# An antibody Fv against an Acinetobacter tetratricopeptide repeat protein

The starting design was an antibody Fv set against a largely helical tetratricopeptide repeat protein from Acinetobacter.

Target: SEPDPMLAIEYYQKAVKENFYPAINNLADIYENGSGVEQNINKAVELYNIAAEQGIAAAEWSLGLLYFNGDLVDQNIPLAQYWLQKAEANGWFPAQDLLISIDENYQKI

Starting Fv: VH: QVQLVESGPEMRKPGESLKISCKTSGYSNTYFYIAWVRQLPGKGLQWMGIIFMGSSRPRYHPSVQGHVTMSTDSSLTTAYLQWSSLKASDTGIYYCARDMFTKRHFLLTASWGQGTLVTVSS VL: DIQLTQSPDSLAVSLGERATINCKSSQSLYDDDYGQDFLAWYQHKSGQPPKLLFFWGSSRASGVSDRFSGSGSGTDFTLTIDNLQAEDVALYYCQHEELWQANFGQGTKLEIK

In silico complex, binder last:
Amino acid sequence: SEPDPMLAIEYYQKAVKENFYPAINNLADIYENGSGVEQNINKAVELYNIAAEQGIAAAEWSLGLLYFNGDLVDQNIPLAQYWLQKAEANGWFPAQDLLISIDENYQKI
Amino acid sequence: QVQLVESGPEMRKPGESLKISCKTSGYSNTYFYIAWVRQLPGKGLQWMGIIFMGSSRPRYHPSVQGHVTMSTDSSLTTAYLQWSSLKASDTGIYYCARDMFTKRHFLLTASWGQGTLVTVSS
Amino acid sequence: DIQLTQSPDSLAVSLGERATINCKSSQSLYDDDYGQDFLAWYQHKSGQPPKLLFFWGSSRASGVSDRFSGSGSGTDFTLTIDNLQAEDVALYYCQHEELWQANFGQGTKLEIK
């Protein structure tokens, strides 16, 4: 049987209170996708920012993609580049590839 | 409807050049990776490298660095694997595979081409 | 470089029985940012491209029979095939799946006894 999604959310919420930042990123992903809860992009972005401010590369990457894609939040290429540069600095190599593609296909602001 | 279609079988002699292709279709953008994986006779699967389609930027496994070149076409929908000088030891089956770039989680290599047989013999 | 060692190299199992394939990595595959083990399993039948069975060690890929299961964590992983069928004859590979580097184990050949 599948795990109960509400139990997973409760676990991540406890981890957030204890500043376990990878769990904050996972909770943000749950709200972004609406996995077992109603989708809430504002909550997802809030949580991603908490984890990203602590250097969690997955959260920096997620914010970069959100602002690059522009389908769940308004597209913001300078802000996408900011977060992608942070993710790259923290060792997330796909951010480097996307940054290069942005430089080739978009103008920096 | 995502598809990866590889070019047909090739026969060559040692020292000859060769370029094989992997045409991608059914994708909405070019922000993904194409990996090349080969199987040499009597050997297992060997990851050769990966190319980001959006910038045509490759990364090679050390065992093939300097021996092969990965590239894309100008429309960024076809990935290429090429040799300037083939060796008999290059005989094998070459697969392309797609790794999703835009997913926020670990990417799944679930989309594969059908494989290209490359035979290099005197 | 992370090295993956599978055991056994080959395995013969009777129809309807259980096959077990092990994969050991030279270092932990656990990724702190995602909270998951970056280990995939593939089935490779002659004349076909490889087929993804599991990712993150134990997460089942689409279209994979419930007779298959993936388990383990860190450095030790196991692929189990229950109620072995003739169509399960194949090579099986574990893989350390990262976007920029993806090494395979040496493979395990599974045959019907």

No binding was measured; all structures and outcomes came from computational prediction. Binder residues are marked HC (heavy chain) or LC (light chain) and numbered sequentially along each chain, while unmarked residues are the target's.

The heavy chain surrounded the helical residue D97, with a hydrogen bond from HC Y33 and salt bridges from HC R57 and HC R59. HC Y31 and HC F101 covered hydrophobic ground around W61, F68 and L98. LC Y34 lay against A58 and W92, and LC W100 against F93 and P94. Each mutant was made from, and compared with, the best design so far.

## HC G54S and LC G35L

With HC G54S and LC G35L, the modelled interface improved. In CDR-H2, HC S54 hydrogen-bonded to S101, as the glycine backbone had. In CDR-L1, LC L35 reached F20, P22 and A23, where glycine had made no lasting contact, and the backbone of LC Y34 gained a bond to N26. Covering that nonpolar patch plausibly helped, though neither change was tested alone. Both were carried forward.

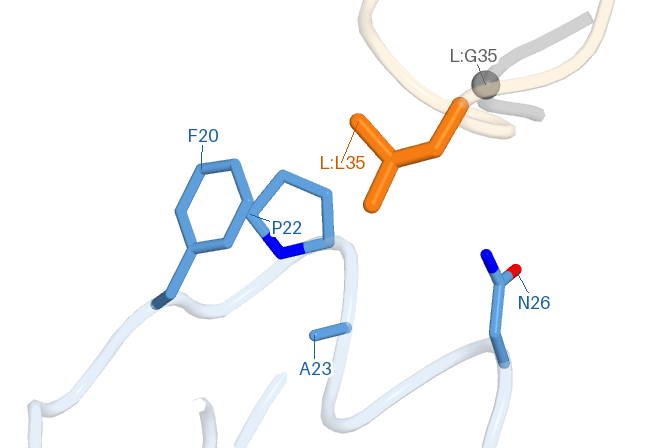
LC G35L with the old side chain in gray, the new in orange, and target F20, P22, A23 and N26 in blue. Only one of the repeated predictions is pictured each time, with dashes for its possible hydrogen bonds; the text goes by what most predictions agree on, which may be fewer bonds.

## HC F52L/S54H/S55N and LC Y34W

HC F52L/S54H/S55N with LC Y34W sharply reduced predicted binding. The mutant could not be placed reliably, so its contacts were unknown. HC F52 had rested on D97 and L98, HC S54 had bonded to S101, and LC Y34 had sat against A58. Larger rings at the latter two positions may have been hard to accommodate.

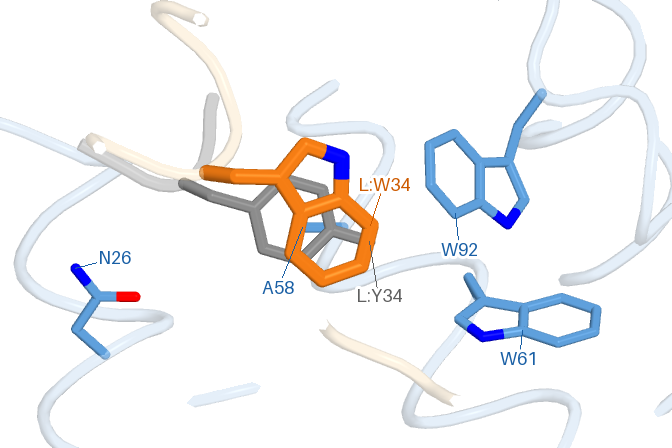
LC Y34W beside target N26, A58, W61 and W92.

## HC R57L/R59K

The modelled interface deteriorated with HC R57L/R59K. Both CDR-H2 arginines had formed salt bridges with D97. HC L57 kept only the contact with I100, while HC K59 held neither D97 nor F93. Lysine preserved the charge, but perhaps lacked the reach and flat guanidinium group that suited this site.

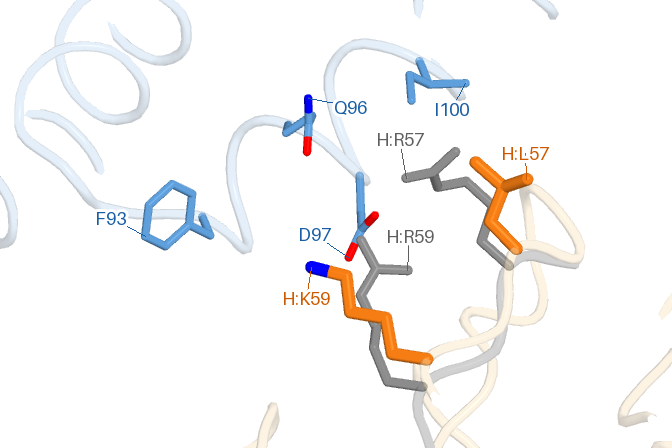
HC R57L/R59K near target F93, Q96, D97 and I100.

## HC Y33H/F52L and LC R60I

Predicted binding fell steeply for HC Y33H/F52L with LC R60I, and no dependable pose emerged. HC Y33 and HC F52 had both leaned on D97, the tyrosine also donating a hydrogen bond that a shorter histidine might not reach. LC R60, in CDR-L2, had only grazed S1.

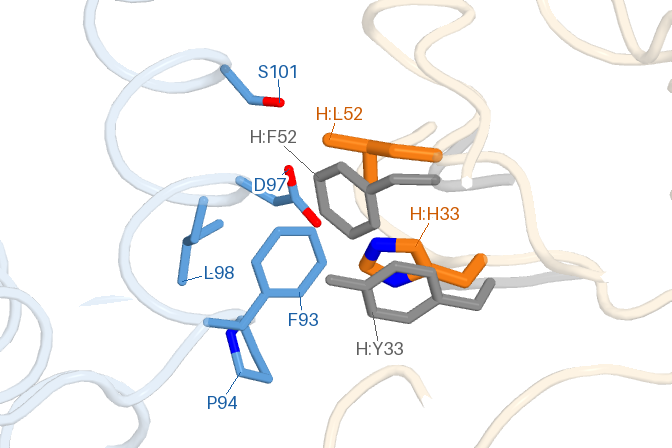
HC Y33H/F52L, laid onto the earlier design's pose, near target F93, D97 and L98.

## HC S55N/T102D and LC L99N/W100G

HC S55N/T102D with LC L99N/W100G improved predicted binding. HC S55 had merely skimmed the target, whereas the longer amide of HC N55 hydrogen-bonded to both the side chain and backbone of D97 and met I100. HC D102 remained marginal. In CDR-L3, LC N99 and LC G100 gave up most of the contact around F93 and P94, suggesting that it was dispensable. All four changes were kept.

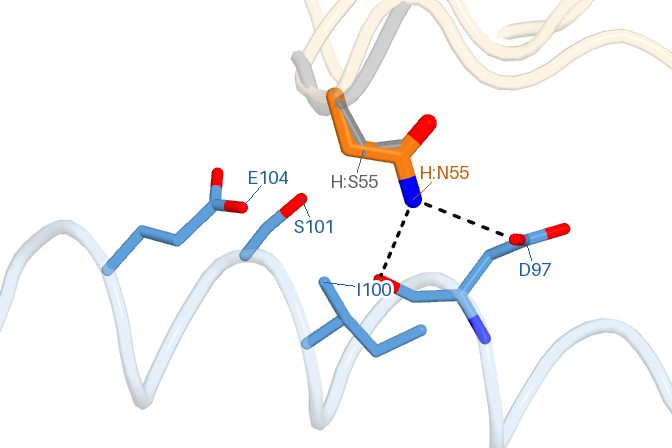
HC S55N beside target D97, I100, S101 and E104.

## HC Y31A/F52M/S54T and LC Y34P

The modelled interface became much poorer with HC Y31A/F52M/S54T and LC Y34P. HC A31 retained F68 but lost L98 and S101. LC P34, with no backbone NH to donate, lost the bond to N26, along with the A58 contact. HC M52 and HC T54 preserved their predecessors' contacts, and HC R57 gained a salt bridge with E104, so removing the tyrosines seemed the likelier cause.

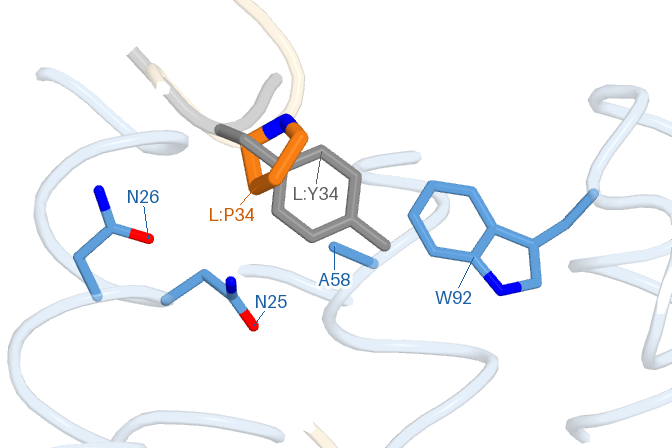
LC Y34P near target N25, N26, A58 and W92.

## HC Y33V/K103M

HC Y33V/K103M greatly reduced predicted binding and left the pose uncertain. In CDR-H3, HC K103 had stretched past W61, S62 and L65 to pair with E32. Methionine offered similar length without the charge, and valine could not reproduce the hydrogen bond from HC Y33 to D97. Either loss could have mattered.

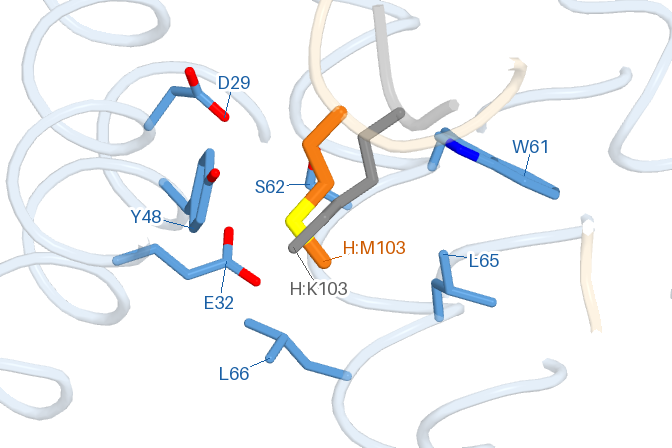
HC K103M among target E32, W61, S62 and L65.

## HC F52L/F101R and LC G100I

With HC F52L/F101R and LC G100I, the modelled interface deteriorated badly. HC F101 had nestled among W61, L65 and L98; the arginine lay against W92 and F93 instead, perhaps because that hydrophobic site disfavored a charge. HC L52 still met D97 and LC I100 gained contact with F93, but the salt bridge from HC K103 to E32 disappeared.

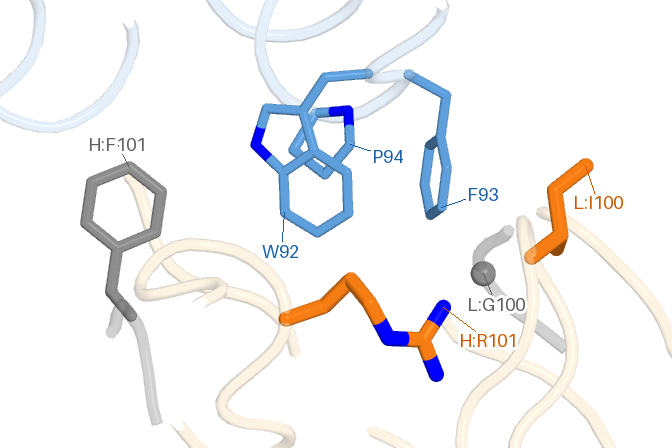
HC F101R and LC G100I near target W92, F93 and P94, with the old binder laid onto the new pose.

## HC Y33E/R59H/D102E

A large drop in predicted binding followed HC Y33E/R59H/D102E, with no trustworthy placement. HC Y33 had hydrogen-bonded to D97, and HC R59 had engaged F93, Q96 and D97. Adding a negative charge near that aspartate while removing a positive one was probably unfavorable. HC D102 had made only glancing contacts.

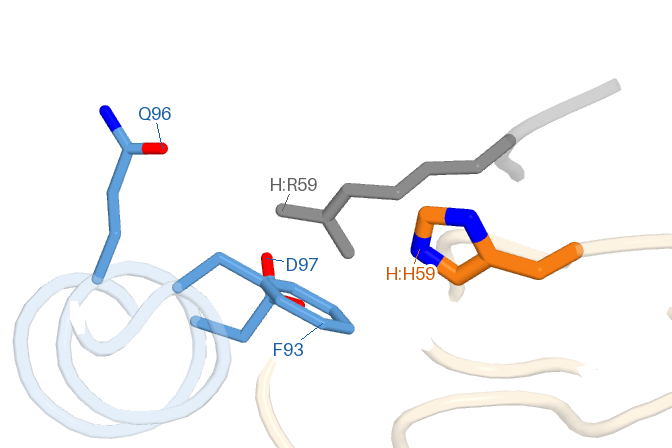
HC R59H beside target F93, Q96 and D97.

## HC F101W and LC D33E

Predicted binding was essentially unchanged by HC F101W with LC D33E. The bulkier HC W101 only brushed W61 and lost L65 and L98. LC D33 had touched I56, and the longer glutamate added hydrogen bonds to the backbone of A57 and A58. Gain and loss may have cancelled, and neither change was kept.

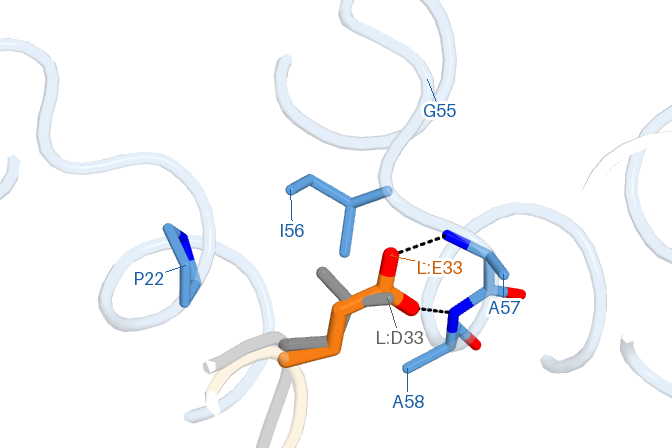
LC D33E beside target I56, A57 and A58.

## HC F52G/S54V/F101V/K103N

The modelled interface deteriorated severely under HC F52G/S54V/F101V/K103N, and the Fv found no convincing position. The changes removed the rings that had met D97 and W61, the hydroxyl at S101 and the charge at E32. With so much altered, no single cause could be identified.

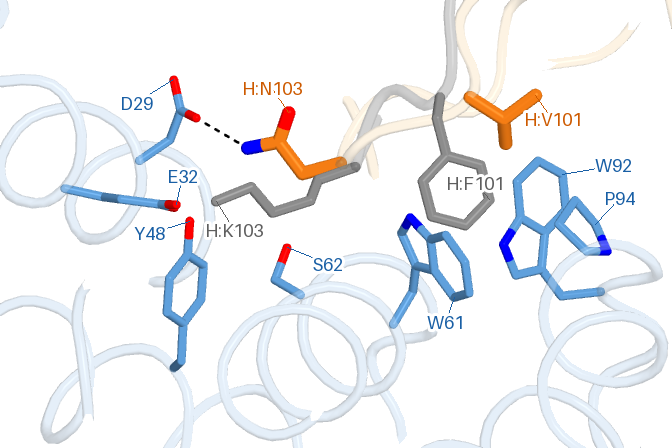
HC K103N and HC F101V near target E32, W61, S62 and P94.

## HC Y31Q/N55K/K103E

For HC Y31Q/N55K/K103E, predicted binding was far lower and the pose unresolved. HC Y31 had covered F68 and L98, and HC N55 had bonded to D97. Reversing the charge of HC K103 would be expected to turn attraction to E32 into repulsion, although the other changes may also have contributed.

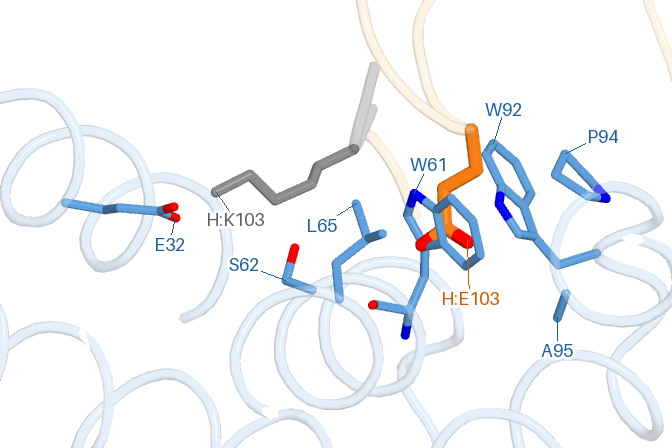
HC K103E, laid onto the earlier design's pose, near target E32, W61, S62 and L65.

## HC S56G/D99H/L107W

HC S56G/D99H/L107W improved the modelled interface. None of these positions, one in CDR-H2 and two in CDR-H3, touched the target consistently before or after, so their own contacts could not explain the result. Elsewhere, HC R104 gained a hydrogen bond to N26 and LC D33 one to the A58 backbone, while HC F101 lost L65. An indirect effect on loop shape was possible. All three changes were carried forward.

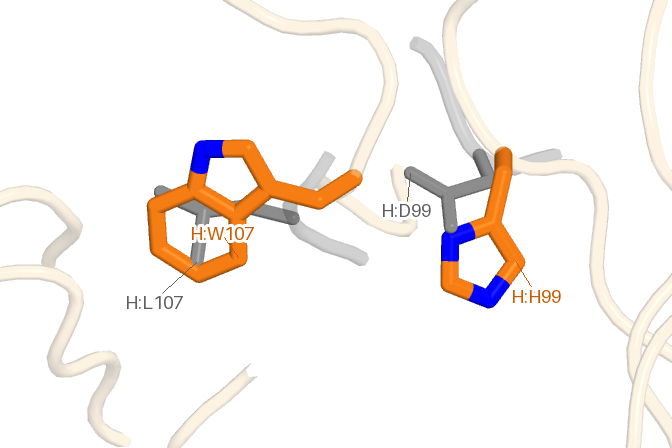
HC L107W and HC D99H, with no target residue close enough to be drawn.

## HC N29F/F101I

Predicted binding was reduced with HC N29F/F101I. HC position 29, in CDR-H1, stayed off the target. HC I101 kept W61 but lost P94 and L98, suggesting that a branched aliphatic side chain spanned this site less well than a phenyl ring. HC R104 also lost its bond to N26.

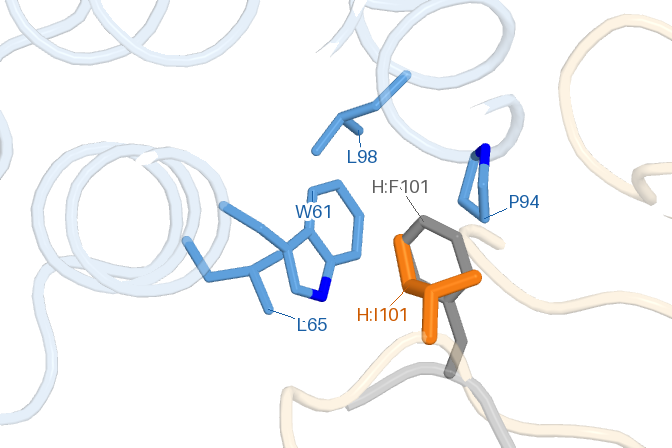
HC F101I among target W61, L65, P94 and L98.

## HC R59W and LC D33M

The modelled interface worsened markedly with HC R59W and LC D33M. HC W59 kept the F93 contact and added a hydrogen bond to D97. LC M33 touched A57 but lost the aspartate's bonds to the backbone of A57 and A58, and CDR-H3 lost bonds to W61 and N26. Backbone NH groups favor an oxygen acceptor, making methionine the likelier liability.

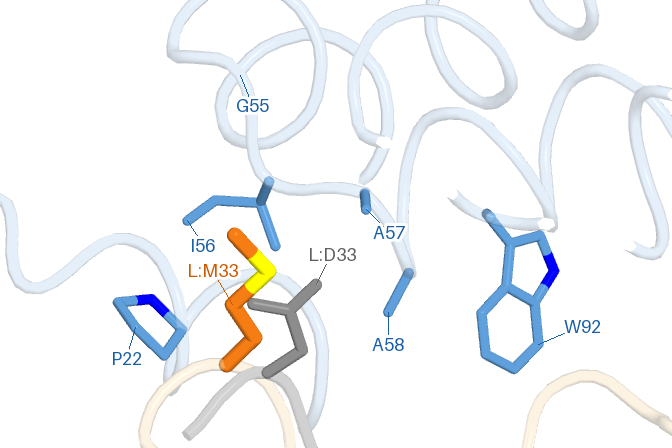
LC D33M beside target I56, A57 and A58.

## HC Y31W and LC Y34V/L35F/G100M

HC Y31W with LC Y34V/L35F/G100M strongly reduced predicted binding, giving no credible pose. HC Y31 had by then gained a hydrogen bond to N105, LC Y34 had covered A58 and W92, and LC L35 had fitted against F20, P22 and A23. The replacements were all hydrophobic, so shape or the lost hydroxyl may have mattered.

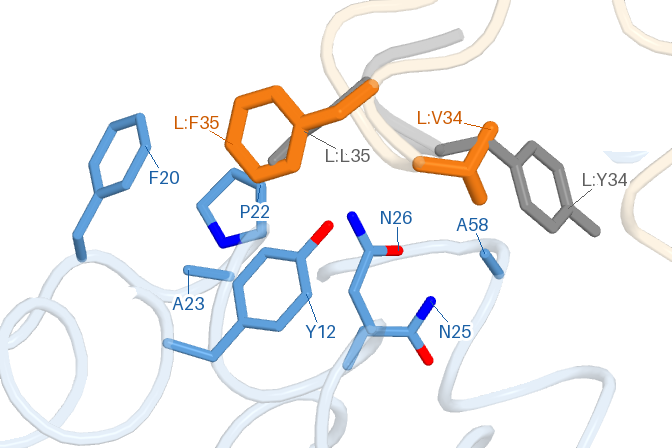
LC L35F and LC Y34V near target F20, P22, A23, N26 and A58.

## The final design and the target's preferences

The best design overall combined HC G54S/S55N/S56G/D99H/T102D/L107W with LC G35L/L99N/W100G. Its interface was confidently modelled, and predicted binding was much improved over the start.

Final Fv: VH: QVQLVESGPEMRKPGESLKISCKTSGYSNTYFYIAWVRQLPGKGLQWMGIIFMSNGRPRYHPSVQGHVTMSTDSSLTTAYLQWSSLKASDTGIYYCARHMFDKRHFWLTASWGQGTLVTVSS VL: DIQLTQSPDSLAVSLGERATINCKSSQSLYDDDYLQDFLAWYQHKSGQPPKLLFFWGSSRASGVSDRFSGSGSGTDFTLTIDNLQAEDVALYYCQHEENGQANFGQGTKLEIK

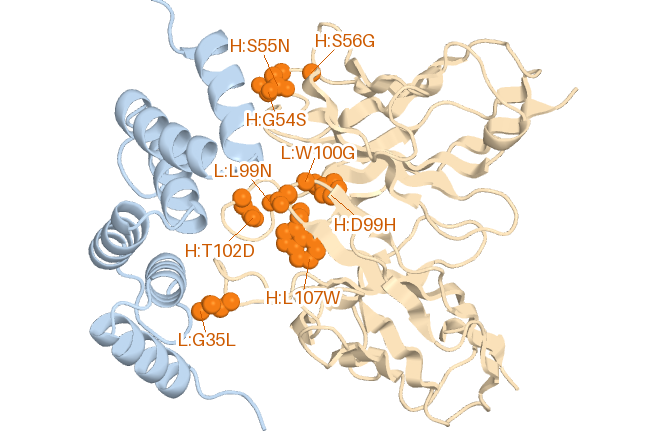
The final complex, with the target pale blue, the binder pale orange and side chains that differ from the start as orange spheres.

Because changes came in groups, these preferences remained inferences. Around D97 and S101, the predictions favored hydrogen-bonding side chains at HC Y33, HC S54 and HC N55, with the ring of HC F52 alongside. They also favored keeping HC R57 and HC R59, although these finally rested on I100 and F93 without salt bridges.

Hydrophobic patches suited aromatic rings at HC Y31 (F68, L98), HC F101 (W61, P94, L98), HC F106 (W92 to P94) and LC Y34 (A58, W92), and leucine at LC L35 (F20, P22, A23). The acidic E32 and D29 paired with the positive HC K103 and HC R104, and the backbone of A57 and A58 suited a carboxylate at LC position 33.

The predictions disfavored shrinking the interface aromatics of HC Y31, HC Y33, HC F52, HC F101 and LC Y34, putting a charge at HC position 101, removing the positive charge of HC K103, and placing acidic side chains opposite D97 or E32.